User: What is the target, and where is its binding site?

Expert: It is a PilZ domain-containing protein from Novosphingobium, possibly just one domain of it. The site is a face of beta strands and adjoining loops, mixing hydrophobic and charged side chains.

User: The target sequence is: MTTGRRGNGRLHVRLPARLVTHTATRQVVLSDLSCNGARVLMHEPLAIGCEVVLEWDRFDAFGTVVWCHADRSGIAFIDPVEKAVLIATRALDDRARLPQDRELVRQVAKRWVEGSARL

The starting minibinder is: QKKDREREGRRIWRKLRILARWALKSSDPDDAREIRELIERFARDGNFDFRRLYELVDVLLENYGDRLDDDQRRIFRKFEKHIRARLEREKQ

Structure prediction before any mutation:
């Protein structure tokens, strides 16, 4: 990865995610992920201390909102997420930036044999 | 190993309390009282072994699962499966 997203065990990503709470589910953007926590982007902050479940792709993590500043909020996890989850999340983020996979990018998407530029 | 298992049980209990609060807040006063009593009885023992935790999750989901929204129910079911898998790795 050329962006340095793996420095110090923290991933810098931009993935759709959900925060499930006792009142409602919020659609958020997962912007950072480590074994112990996450940073999410959301329009309206949740109260500090709010217990949440963060869901992205096939993964979830139980946690608590520990800070909020502007449209950013930090979540501390009850259990550390496994390194395999971080590796898988990085792969998801890489795929979101590429049309389908890295081979597609190398082949120059505008020359696709499929007849559609799905960029 | 005994310390790791006890720590894991307590972490599962904390997550379960969150899920139980969802069921409690989505239920009418009588059901909420029942859920609170179940939680208090369970916590009073101070024994958070995986079988007891699984049984509590199962009771909550079976009896109060229809009070939860779809996202909450999905999380509840995933949590139950996780504890069940953990139990099966420990059976003799």
């Amino acid at each position: 990865m050329t962006t340095g997203r793996r420095g110090n065990g923290r991933l810098h990503v931009r993935l759709p995610a959900r925060l499930v709470t006792h009142t409602a589910t919020r659609q958020v953007v997962l912007s950072d992920l480590s074994c112990n926590g996450a940073r999410v982007l959301m329009h309206e902050p949740l109260a500090i201390g709010c217990e949440v479940v963060l869901e992205w792709d096939r993964f979830d993590a139980f946690g608590t909102v520990v800070w909020c500043h502007a449209d950013r909020s930090g979540i501390a996890f009850i259990d550390p997420v496994e390194k395999a989850v971080l590796i898988a999340t990085r792969a998801l983020d890489d795929r979101a930036r590429l049309p389908q996979d890295r081979e597609l990018v190398r082949q120059v998407a505008k020359r696709w044999v499929e007849g559609s530029a799905r960029l | 190993q005994k310390k790791d298992r006890e720590r894991e049980g307590r972490r599962i209990w904390r997550k379960l309390r969150i899920l139980a609060r969802w069921a409690l807040k989505s239920s009418d006063p009588d059901d909420a009282r029942e859920i609170r009593e179940l939680i208090e009885r369970f916590a009073r023992d101070g024994n958070f072994d995986f079988r007891r935790l699984y049984e509590l999750v199962d009771v909550l989901l079976e009896n109060y699962g229809d009070r939860l929204d779809d996202d909450q129910r999905r999380i509840f079911r995933k949590f139950e499966k996780h504890i069940r898998a953990r139990l099966e790795r420990e059976k003799q």

How do they meet?

Expert: Binder helices 1 and 4 lie against target V20, V53, F62 and I78, and form salt bridges with target E51, E55, D60 and D79. All structures here, and all gains, losses and ties, are computational estimates rather than measurements. Each round changes the binder, working from the best design so far, called the reference.

User: Is the L19K/D71T variant worse at binding than the starting design?

Expert: Yes, it is predicted to be far worse, with no reliable pose. L19 in helix 1 rests on target F62, while D71 in helix 4 touches target V20 and hydrogen-bonds to T25. Lysine may bring charge into a hydrophobic contact, and threonine may miss the hydrogen bond.

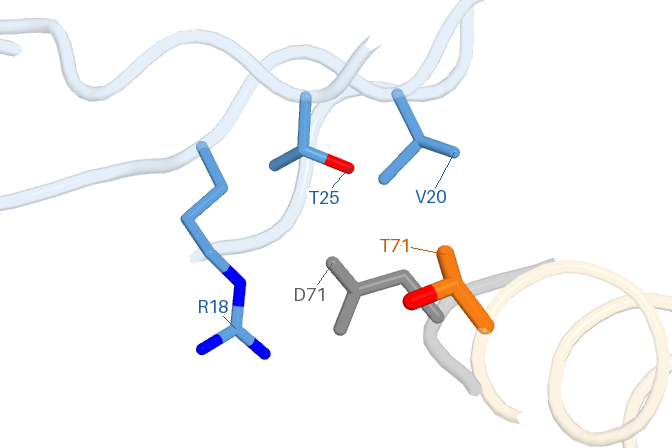
D71T overlaid on the reference pose near target R18, V20 and T25, with old side chains gray, new ones orange and target residues blue. Throughout, dashed lines are the polar contacts of just the one model drawn; the text goes by what most predictions agree on, which may be fewer bonds.

User: True or false: I18L/W22Y binds less tightly than the reference.

Expert: True, predicted binding is far weaker, and the binder cannot be placed confidently. Both positions are in helix 1, where I18 touches target E51 and W22 spans target V20, T21, H22 and V53. Tyrosine's smaller ring may cover that patch poorly, though leucine could also contribute.

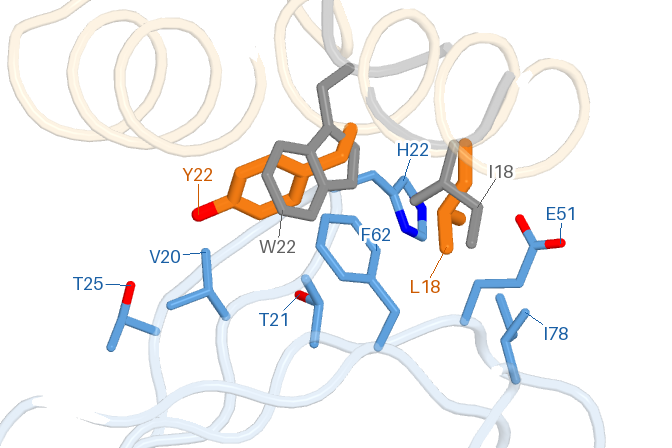
W22Y and I18L overlaid on the reference pose near target V20, H22, E51 and F62.

User: After W22N/Q72Y, how well does it bind?

Expert: Probably far less well, according to the prediction. N22 keeps target H22 and hydrogen-bonds to the E51 backbone, but leaves V20, T21 and V53. Y72 in helix 4 preserves glutamine's bond to the target T21 backbone, so the missing tryptophan is the likelier cause.

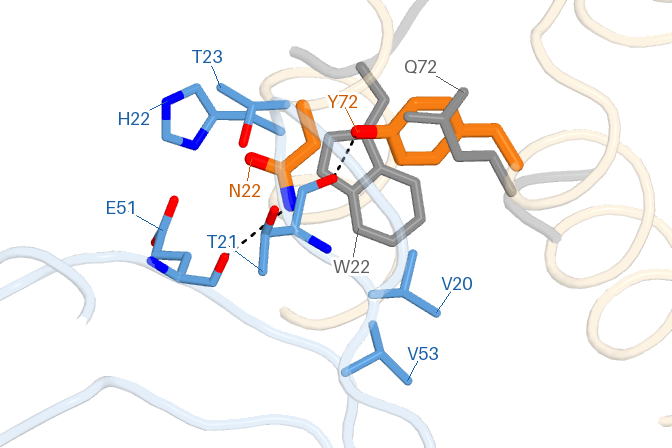
W22N and Q72Y near target V20, T21, H22 and V53.

User: Is K15P/L19N/D71E/R74P worse than the reference?

Expert: Yes, far worse in the prediction, which finds no dependable pose. K15 normally lies along target F62 and I78 and pairs with D79, while R74 pairs with target E55. Proline may distort both contacting helices, and N19 makes a hydrophobic contact polar.

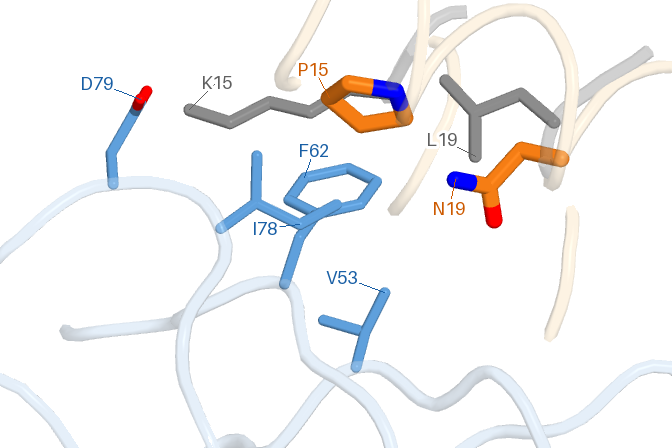
K15P and L19N overlaid on the reference pose near target F62, I78 and D79.

User: True or false: K15N/I18L/K78R/F79W binds less tightly.

Expert: True, modelled binding is weaker. L18 adds target F62, R78 adds a salt bridge to target E55, and W79 hydrogen-bonds to target D60. But the shorter N15 loses target I78 and D79, and R11 loses its salt bridge to D79. These losses may outweigh the gains.

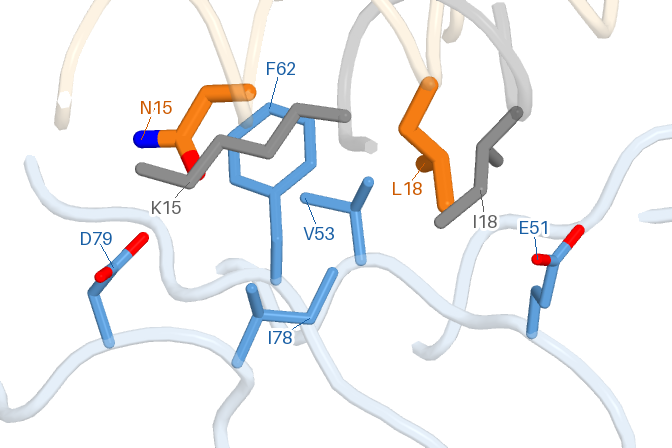
K15N and I18L near target E51, F62, I78 and D79.

User: How well does it bind after R14H/Q72A?

Expert: Better, by prediction, so this becomes the reference. Position 14 in helix 1 trades contact with target I78 for a hydrogen bond to D79, although K15 lets go of D79. A72 gives up the bond to target T21, while I18 gains target F62 and W22 gains V52. The smaller side chains may let the helices settle more snugly.

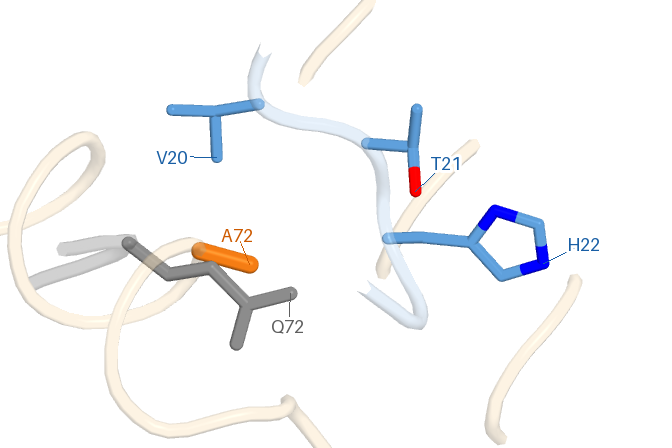
Q72A near target V20, T21 and H22.

User: Is R11Q/I18F/D69T/L87I worse than the reference?

Expert: No, it is predicted to be better, and is carried forward. F18 keeps isoleucine's contacts with target E51, F62 and I78 and adds V52, V53 and G63. Q11 still touches target D79 without a salt bridge, loop residue T69 stays on target T23, and I87 makes no lasting contact. The broad ring plausibly fills the site better, though it is not tested alone.

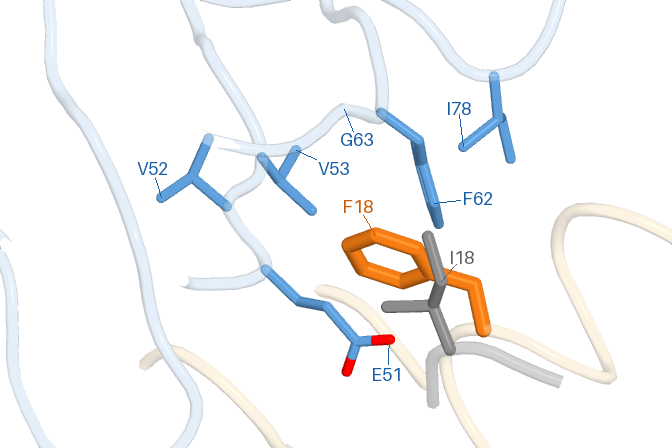
I18F near target E51, V52, V53, F62, G63 and I78.

User: True or false: Q11E/L19M binds less tightly.

Expert: True, computed binding is much weaker. E11 puts a negative charge beside target D79, suggesting repulsion. M19 still touches target F62, but may fit differently from leucine.

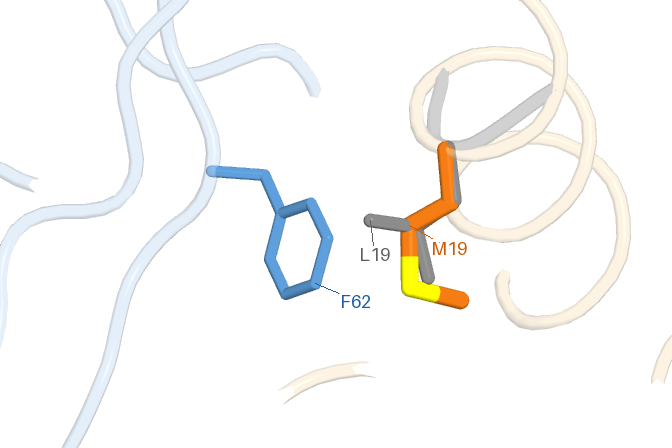
L19M beside target F62.

User: After R21W/S26D, how well does it bind?

Expert: The prediction is far poorer, with no trustworthy pose. Tryptophan cannot replace the salt bridge from R21 in helix 1 to target E51, a plausible cost. S26 only grazes target H22, so aspartate's role is unclear.

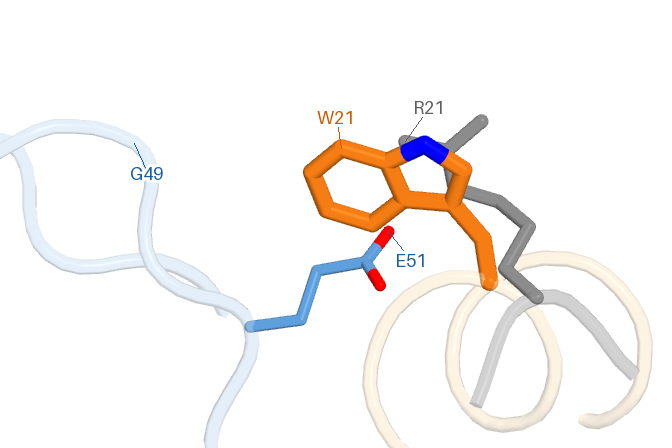
R21W overlaid on the reference pose near target G49 and E51.

User: Is K15V/F18H worse than the reference?

Expert: Yes, it is predicted to be much worse. V15 retains target F62. H18 hydrogen-bonds to the target V52 backbone but loses V53. A polar ring may suit this hydrophobic spot poorly, and valine may weaken the helix.

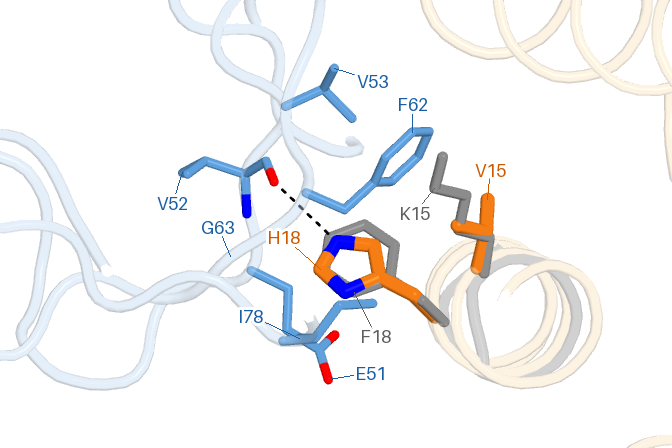
F18H and K15V near target V52, V53 and F62.

User: True or false: R21N/K78S binds less tightly.

Expert: True, far less tightly in the model. Salt bridges to target E51 and D60 become hydrogen bonds from short, neutral side chains, and H14 loses target D79. These acids appear to favor positive partners.

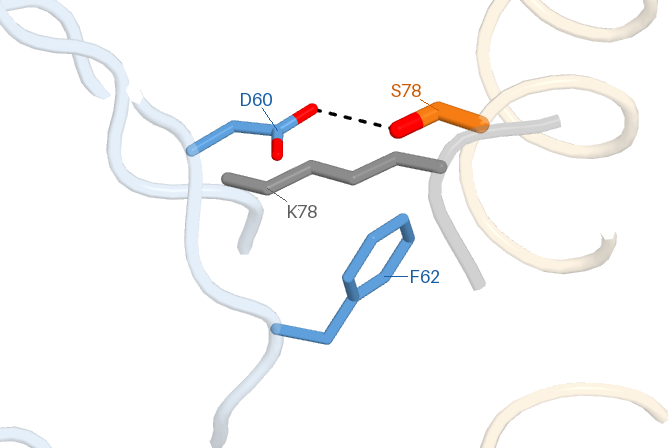
K78S near target D60 and F62, with the old binder overlaid on the new pose.

User: How well does it bind after F42V/E80R?

Expert: Predicted binding improves, making this the reference. Neither position 42 in helix 2 nor position 80 in helix 4 consistently touches the target, before or after, so contacts do not explain the gain.

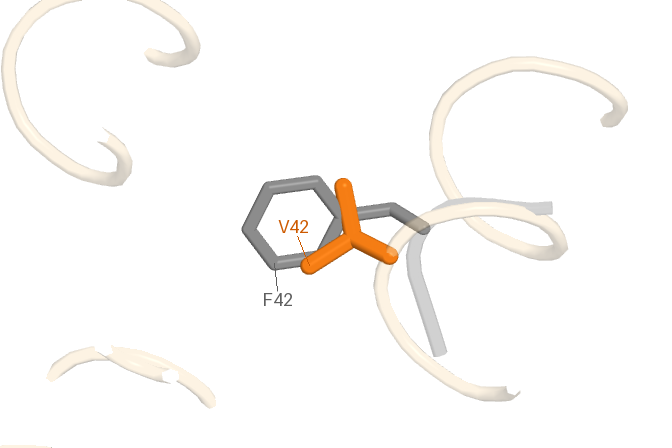
F42V, with no target residue close enough to draw.

User: Is L16I/E62A worse than the reference?

Expert: No, it is predicted to be equivalent, and the reference stays. Both positions, in helices 1 and 3, lack steady target contacts. A salt bridge that D71 makes to target R18 in the reference disappears at little apparent cost.

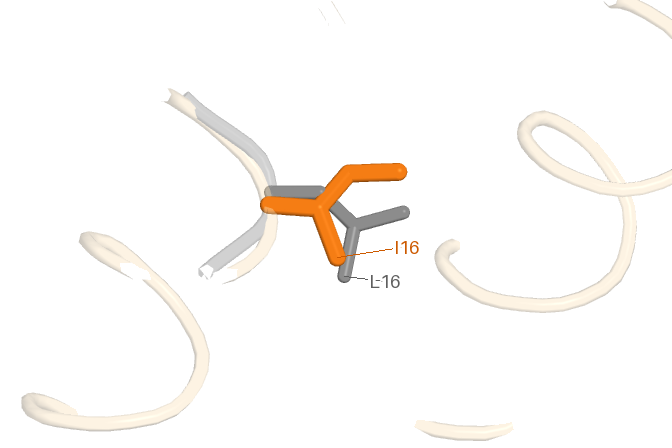
L16I, with no target residue within drawing range.

User: True or false: K15I/L19D/W22E/K78Q binds less tightly.

Expert: True, predicted binding falls steeply and the pose is uncertain. Acids replace the leucine and tryptophan covering target F62, V20 and V53, probably a poor match for hydrophobic surface. Q78 also removes the charge that pairs with target E55 and D60.

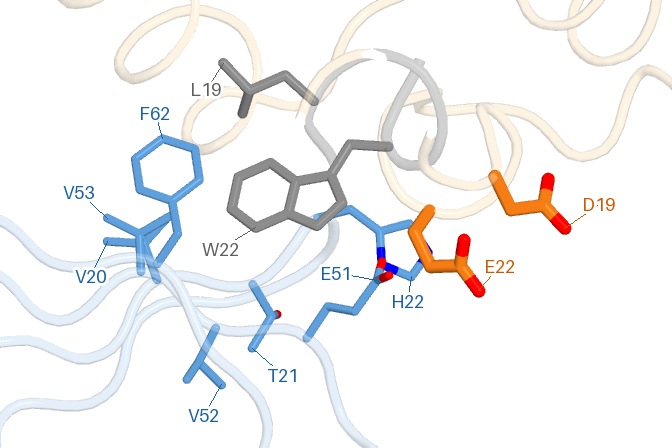
W22E and L19D overlaid on the reference pose near target V20, V53 and F62.

User: After K15R/F18M/W22F/D71N, how well does it bind?

Expert: Far less well in the model, and the pose shifts. R15 trades target F62 for a salt bridge to D79. M18 keeps only target E51 and F62, and F22 leaves target V20, V52 and V53. N71 swaps target R18 and T25 for T21, H22 and A24. Reduced hydrophobic coverage is a likely cause.

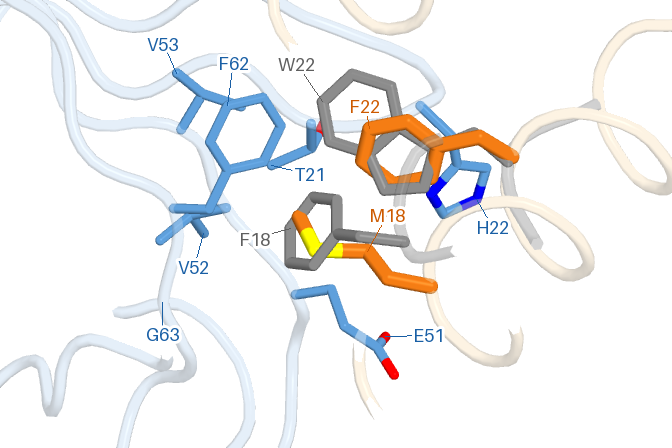
F18M and W22F near target H22, E51, V53 and F62.

User: Is K3A/R51Q worse than the reference?

Expert: No, the prediction is about the same, so the reference stands. These positions in helices 1 and 3 have no persistent target contact, which may explain the tolerance.

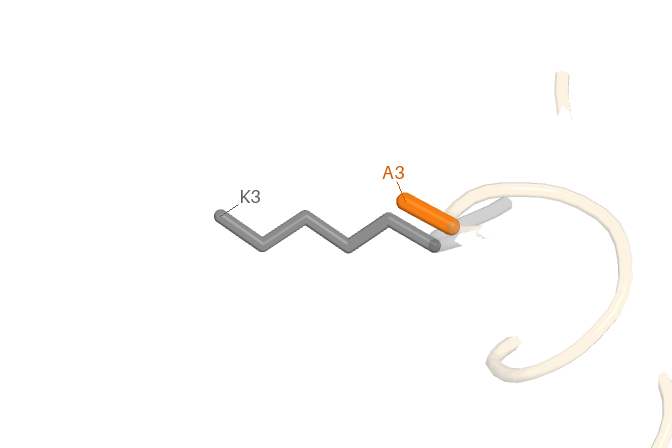
K3A, with no target residue near enough to show.

User: True or false: H14L/K15F binds less tightly.

Expert: True, expected binding is far weaker. L14 touches target I78 but cannot hydrogen-bond to D79. F15 spreads over target F62, I78 and D79, while L19 loses F62 and W22 loses V52 and V53. The added bulk may lift its neighbors away.

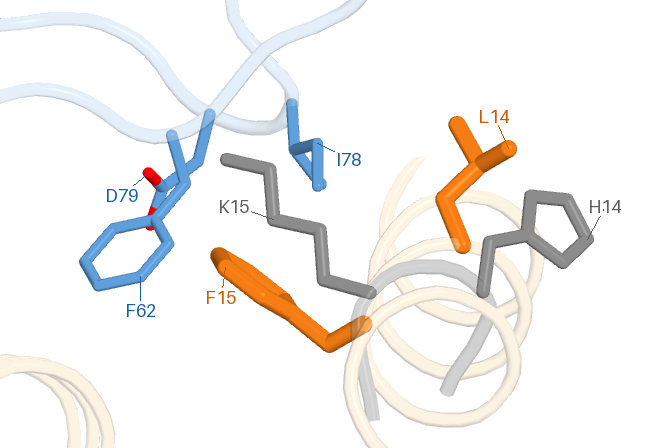
K15F and H14L near target F62, I78 and D79, with the old binder overlaid on the new pose.

User: How well does it bind after R74W/I75D?

Expert: The model rates it much worse and finds no convincing pose. R74 sits near the like-charged target R18 but pairs with E55, which tryptophan cannot do. I75 rests on target V20, V53 and E55, so aspartate would probably bury a charge beside another acid.

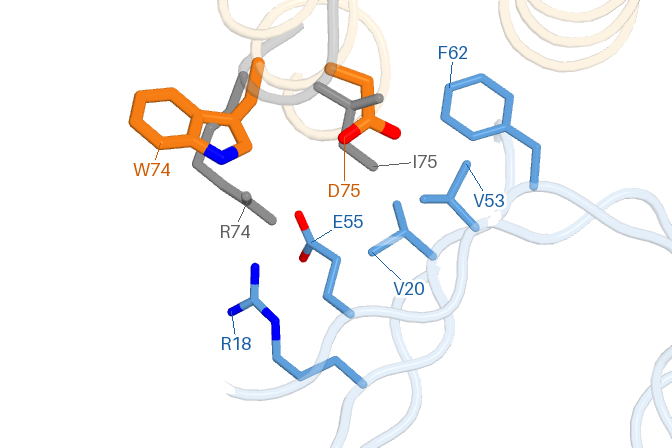
I75D and R74W overlaid on the reference pose near target R18, V20, V53 and E55.

User: Is K15G/R21V/D71G/K78L worse than the reference?

Expert: Yes, far worse by prediction, without a credible pose. The substitutions remove the side chains that form salt bridges with target E51, R18, E55 and D60, and the glycines may loosen both helices.

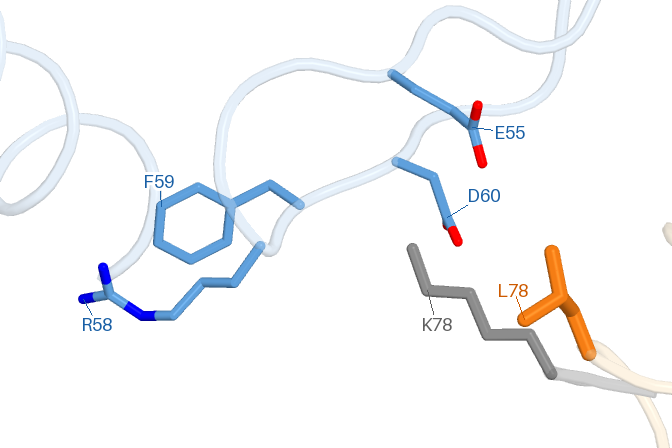
K78L overlaid on the reference pose near target E55, R58, F59 and D60.

User: Which design is best overall?

Expert: The one combining R14H/Q72A, R11Q/I18F/D69T/L87I and F42V/E80R. It is predicted to bind far better than the start, with a confidently modelled interface.

Its sequence is: QKKDREREGRQIWHKLRFLARWALKSSDPDDAREIRELIERVARDGNFDFRRLYELVDVLLENYGDRLTDDARRIFRKFRKHIRARIEREKQ

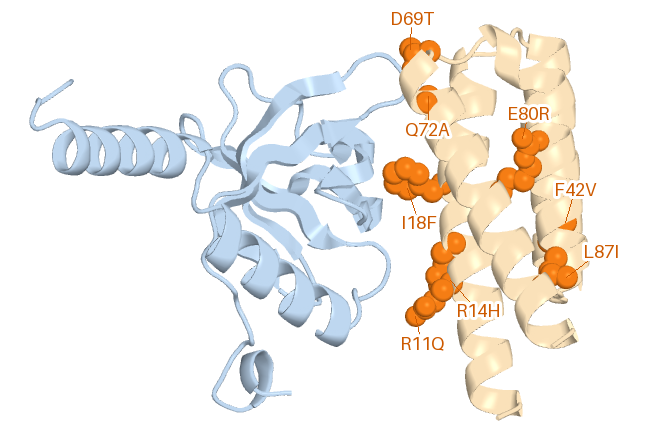
The final complex, with the target pale blue, the binder pale orange and side chains that differ from the start as orange spheres.

User: What does this target want from a binder?

Expert: Every round combines substitutions, so individual roles are inferred. The predictions favor a hydrophobic center, with binder F18 on target V52, V53, F62 and I78, W22 across V20, H22 and V53, L19 on F62, and I75 on V20 and V53.

Around it, they favor long positive side chains: binder R21 and K25 for target E51, R74 for E55, and K78 for E55 and D60. Binder H14 and D71 supply hydrogen bonds to target D79 and T25, and K15 lies against target F62.

They disfavor smaller rings or polar side chains in the center, an acid facing target D79, loss of positive charge at binder positions 21, 74 and 78, and proline or glycine in the contacting helices.